# Substitutions in a minibinder against a sugar N-acetyltransferase

The target was UDP-4-amino-4,6-dideoxy-N-acetyl-beta-L-altrosamine N-acetyltransferase from Idiomarina, possibly one domain of it: MIEFNGDKLREMTEDDLPQVLEWRNHPDVRKNMYTYHEISPDEHQKWFEQVSKDPSVRLFVFESNNTPLGFVSFTNISQQHRRADWAFYSGDLKKKGLGSRMESLALLYAFEELKLNKLCCEVLSFNEPVVKFHQRFGFEIEGTLKAHYCRDSELFDVIQLALFKDNWAATKEQIMSRVNNG

The starting design was a 91-residue minibinder: MSKEEREKMLQKQLDAVFKEKNKKARAVGRRMVAVKDRIEELEEEGEEENAEEIEELEERLAELRKTHAKIVAYFNPKIDELERKIEENRR

A model of the two together, with the target as the first chain:
Amino acid sequence: MIEFNGDKLREMTEDDLPQVLEWRNHPDVRKNMYTYHEISPDEHQKWFEQVSKDPSVRLFVFESNNTPLGFVSFTNISQQHRRADWAFYSGDLKKKGLGSRMESLALLYAFEELKLNKLCCEVLSFNEPVVKFHQRFGFEIEGTLKAHYCRDSELFDVIQLALFKDNWAATKEQIMSRVNNG
Amino acid sequence: MSKEEREKMLQKQLDAVFKEKNKKARAVGRRMVAVKDRIEELEEEGEEENAEEIEELEERLAELRKTHAKIVAYFNPKIDELERKIEENRR
Repeated sequence: MIEFNGDKLREMTEDDLPQVLEWRNHPDVRKNMYTYHEISPDEHQKWFEQVSKDPSVRLFVFESNNTPLGFVSFTNISQQHRRADWAFYSGDLKKKGLGSRMESLALLYAFEELKLNKLCCEVLSFNEPVVKFHQRFGFEIEGTLKAHYCRDSELFDVIQLALFKDNWAATKEQIMSRVNNG
Repeated sequence: MSKEEREKMLQKQLDAVFKEKNKKARAVGRRMVAVKDRIEELEEEGEEENAEEIEELEERLAELRKTHAKIVAYFNPKIDELERKIEENRR
């Protein structure tokens, strides 16, 4: 668990499944995910059961003043290679500064608890706001997987992003002292 | 130039500005990691014995933070302007 100024990332439990599913199936969230179909409660339960026993996966709920507001996950955690993938989504994207506060705590966990050198994510190319959002936190575009994703018979690129320990070290105090420049 | 072509041009410029900002920020970050590691080492050896050297390194760390702040002050207005142009072009 990571806390900062009334915000926290706490471990997800089975009791969180309905709320997290509601966030995940929100049209504005779902349209930007690899799995486009609406997730059933059974799919969601099976996913949680499978990943809960996987030491390379960590799942969190973001709370502000004890109110659950979003989901953060780390996957493919490799201590040997000091890297992981991450993703997040929010139940209320209109709340000012929520995404920045979620990312700030996620980065704190990744670099100070997991001790990573590199934190990675992939973004569907049409989700340009999220690419720019990550870039404001210092994520770098490492690559583009051309025509990698198909939806409704249309092909899209996938943007590969990474944040490095060096950039985190430079930006940490600015990020943690305020909502970053977003 | 079409709206689509103009947007691709602006996105390319924005990506280039982020890339340059990140390159400079990472250079500062490498130095900060080295300084922080040295401070921790000295603290473990004996904080009172090493107080003068730790203070010098803390001053170095503060200067590196100022250097990073100058990087942000230089690049963020450029990023903001490019994002504004992209939004304007989409309307």

Two binder helices lay across the site. On the target, one helical stretch supplied Glu128, Lys132, Gln135 and Arg136, another ran from Lys165 to Gln174, and strand residues Glu140 and Phe164 sat alongside. All structures and outcomes here were computed, and nothing was measured in the lab.

## Step 1: H68Y

His68, in the binder's second helix, hydrogen-bonded to the backbone of target Ala170 and rested against Ala170 and Thr171. With tyrosine, predicted affinity decreased sharply, and the binder had no reliable placement. The longer ring probably could not reproduce that bond in the available space.

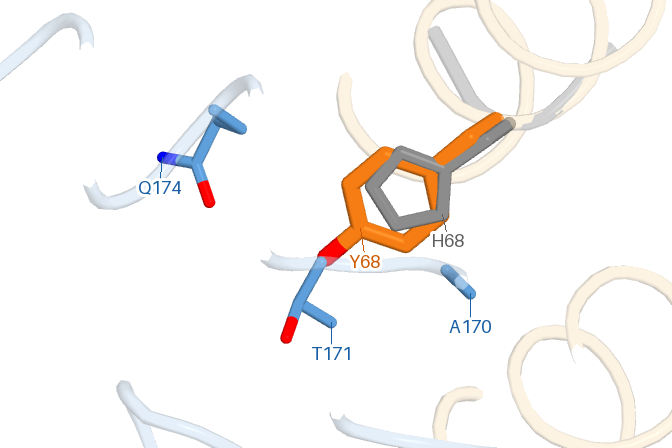
H68Y near Ala170, Thr171 and Gln174, with the old side chain gray, the new one orange and target residues blue. In every panel, a dashed line is a polar contact in that particular model; the description keeps to bonds found in a majority of the models.

## Step 2: E83L

Glu83, further along the same helix, formed a salt bridge with target Arg136. Leucine brought a large decrease in predicted affinity and left the binding mode uncertain. A hydrocarbon side chain cannot pair with arginine's charge, which may explain the loss.

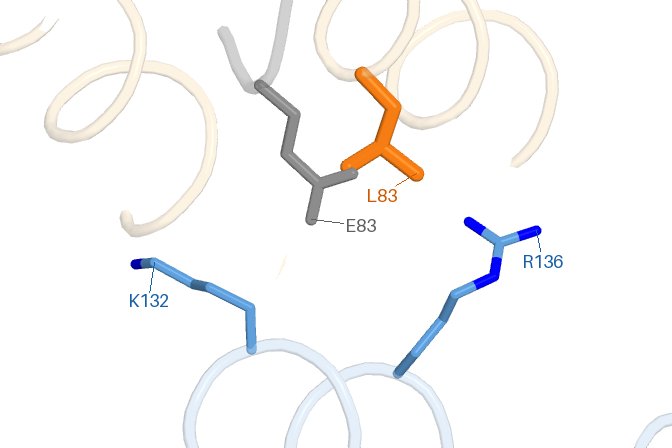
E83L beside target Lys132 and Arg136.

## Step 3: L14V

In the binder's first helix, Leu14 leaned against target Lys132. Predicted affinity decreased steeply with valine, and no dependable complex emerged. Valine is shorter and less comfortable in helices, so it may have fallen short of lysine's hydrocarbon stem.

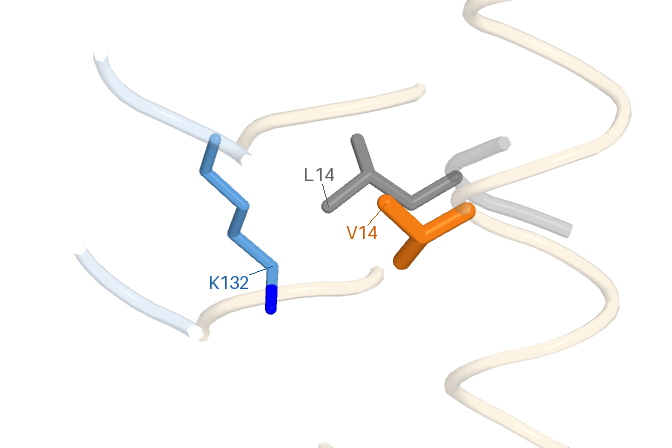
L14V beside target Lys132.

## Step 4: Q11R

Gln11, a turn earlier, only grazed target Glu128 and Lys132. Arginine caused a large decrease in predicted affinity, with the docking unresolved. Although it could in principle pair with Glu128, repulsion from Lys132 may have mattered more.

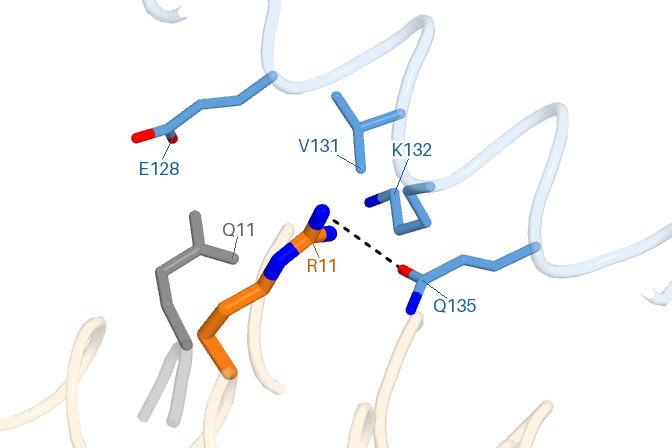
Q11R near target Glu128, Val131, Lys132 and Gln135.

## Step 5: V33K

Val33 of the first helix sat against target Lys165. Predicted affinity decreased greatly with lysine, and the binder's position became doubtful. Trading a compact nonpolar contact for a positive charge beside another lysine was the likely problem.

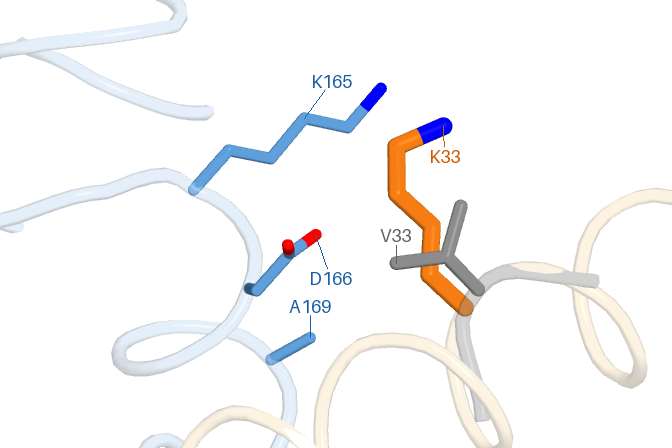
V33K overlaid on the earlier pose, near target Lys165, Asp166 and Ala169.

## Step 6: D80A

Like Glu83, the binder's Asp80 made a salt bridge to target Arg136. Alanine produced a steep decrease in predicted affinity and no trustworthy arrangement. Apparently one acid could not hold this arginine alone.

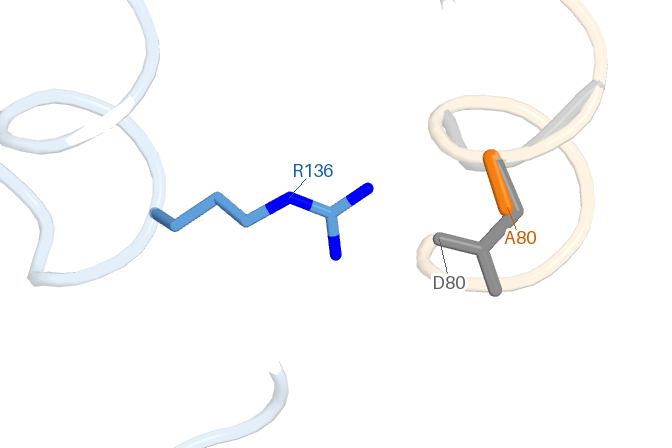
D80A overlaid on the earlier pose, beside target Arg136.

## Step 7: E83S

Here Glu83, the binder's other partner for target Arg136, became serine. Predicted affinity decreased heavily, and the complex could not be modelled with confidence. Serine is polar, but was probably too short and lacked the necessary charge.

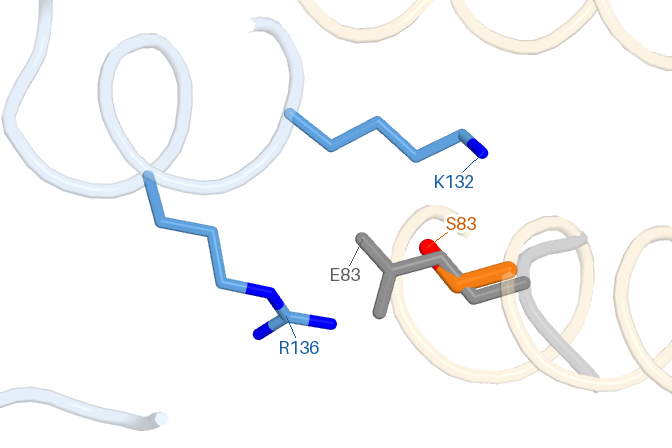
E83S overlaid on the earlier pose, near target Lys132 and Arg136.

## Step 8: E83Q

Glutamine replaced the same Arg136-paired glutamate, keeping nearly its shape. The result was again a large decrease in predicted affinity, without a settled pose. Together with leucine and serine, this pointed to negative charge as the requirement at position 83.

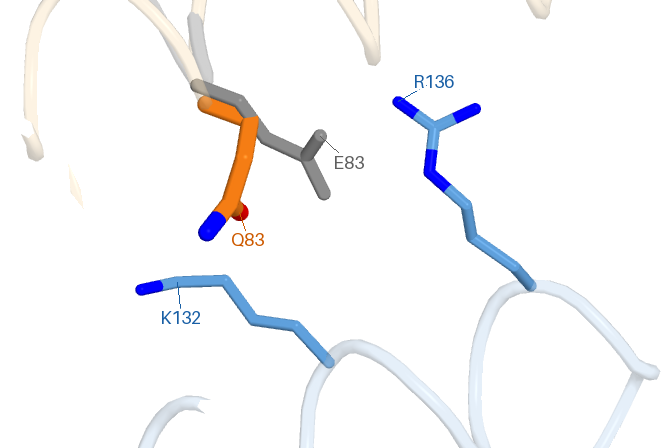
E83Q overlaid on the earlier pose, near target Lys132 and Arg136.

## Step 9: A25Y

Ala25, in the first helix, lightly brushed target Asp166, Asn167 and Ala170. Tyrosine decreased predicted affinity severely and left no credible docking. Alanine's light contacts may have marked a tight space that could not take an aromatic ring.

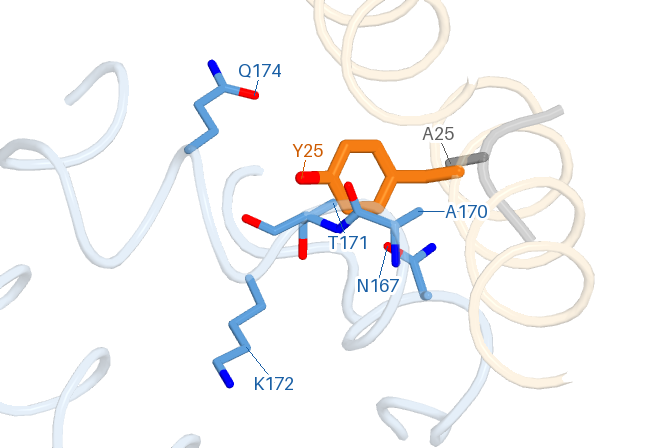
A25Y overlaid on the earlier pose, near target Asn167, Ala170, Thr171, Lys172 and Gln174.

## Step 10: R30Q

The binder's Arg30 lay against target Asp166 and formed a salt bridge with it. A large decrease in predicted affinity followed the switch to glutamine, and the placement was unreliable. The shorter, neutral amide presumably could not replace the charge pair.

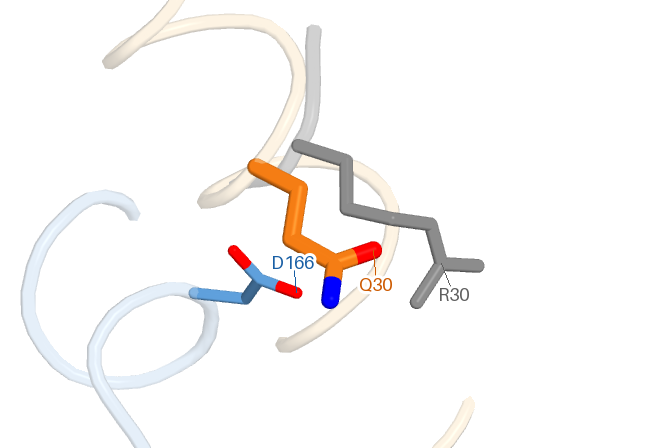
R30Q overlaid on the earlier pose, beside target Asp166.

## Step 11: K36E

Lys36, in the first helix, made only glancing contact with target Ala169. Predicted affinity increased with glutamate, and this variant replaced the starting design as the running best.

Glu36 also just skimmed Ala169. Elsewhere, binder Met32 settled against target Ala170, while binder Phe18 lost contact with Arg136, and binder Asn22 lost its contact with Gly138 and its hydrogen bond to the Phe139 backbone. These shifts did not clearly explain the gain, though reversing a positive charge in the neighborhood of target Lys165 may have helped.

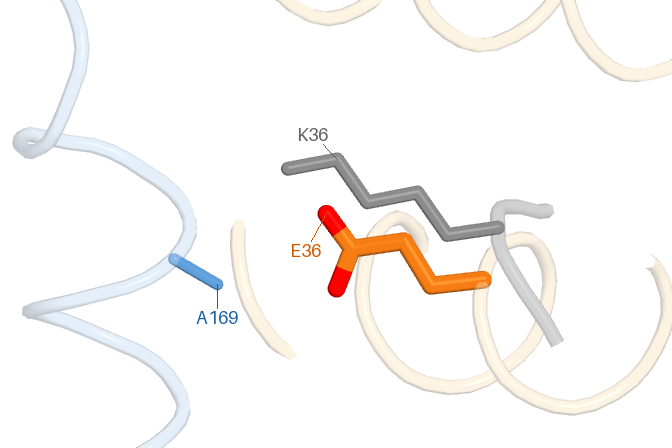
K36E beside target Ala169.

## Step 12: H68Y

Tyrosine was tried again, now with K36E in place, where binder His68 met Thr171 and bonded to the backbone of target Ala170. Predicted affinity decreased sharply against the running best, and the pose was indeterminate. The repeat suggested a local need for histidine's size and bonding geometry.

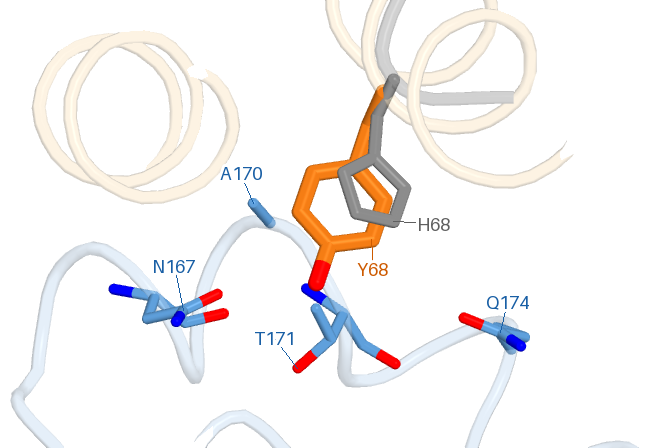
H68Y overlaid on the earlier pose, near target Asn167, Ala170, Thr171 and Gln174.

## Step 13: R65N

Arg65, in the second helix, ran alongside target Glu173 and made a salt bridge to it. With asparagine came a steep decrease in predicted affinity and no convincing complex. It likely had neither the reach nor the charge to engage Glu173.

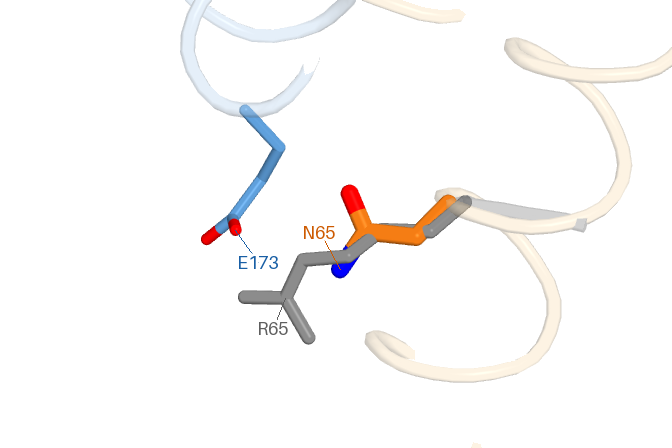
R65N overlaid on the earlier pose, beside target Glu173.

## Step 14: E81D

Glu81, also in the second helix, had no consistent contact with the target. Predicted affinity was essentially unchanged by aspartate, and the running best stood. Asp81 stayed clear of the target too, so shortening this acid probably disturbed little.

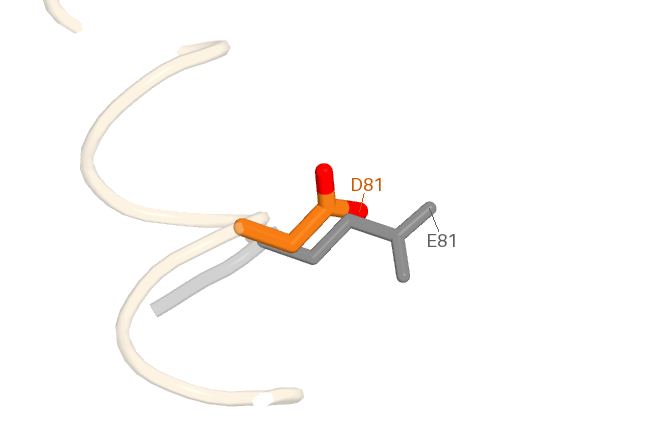
E81D, with no target residue close enough to be drawn.

## Step 15: N76D

Asn76 of the second helix sat at the fringe of target Gln174. Aspartate increased predicted affinity, and it joined K36E in the running best. Asp76 still touched Gln174 only faintly, so its direct contacts did not explain the gain. Extra negative charge a turn from binder Asp80 may have suited the region around target Arg136.

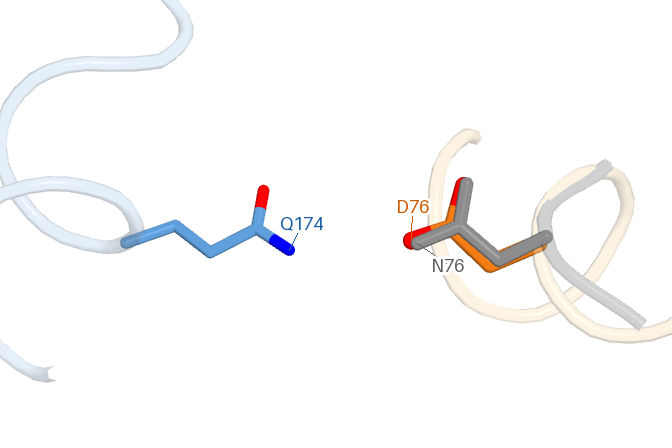
N76D beside target Gln174.

## The final design

The best design overall was K36E+N76D: MSKEEREKMLQKQLDAVFKEKNKKARAVGRRMVAVEDRIEELEEEGEEENAEEIEELEERLAELRKTHAKIVAYFDPKIDELERKIEENRR

Its predicted affinity was far higher than the starting design's, and its interface was modelled confidently. Binder Gln11 hydrogen-bonded to target Lys132, Asp15 formed a salt bridge with that lysine, and Phe18 and Ile79 both rested on target Arg136.

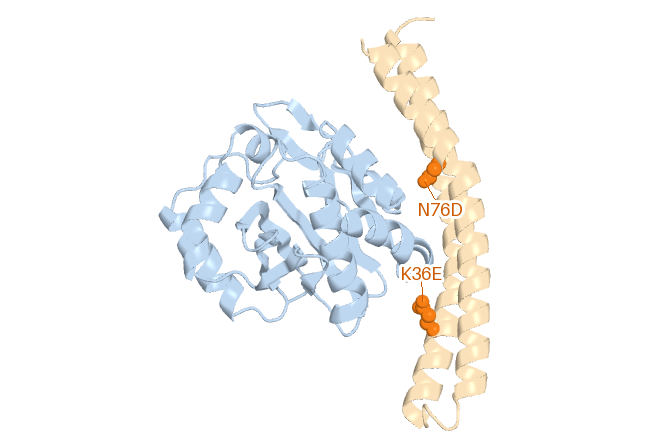
The final complex, with the target pale blue, the binder pale orange and the substituted side chains as orange spheres.

## What this target wants from a binder

The predictions favored matching the target's charges: acids at binder positions 80 and 83 for Arg136, and arginines at 30 and 65 for Asp166 and Glu173. Binder Arg26 also bridged to Glu140 and Asp166, and Arg90 to Glu128, though neither was varied.

Between those pairs, they favored a close fit: leucine at 14 against Lys132, valine at 33 against Lys165, histidine at 68 for the Ala170 backbone, and a small residue at 25. Both predicted gains came from placing acids at lightly contacting positions, 36 and 76.

The changes to avoid, by these predictions, were neutralizing the tested salt bridges, shortening Leu14, putting tyrosine at 25 or 68, and adding positive charge at 11 or 33, beside the target's lysines.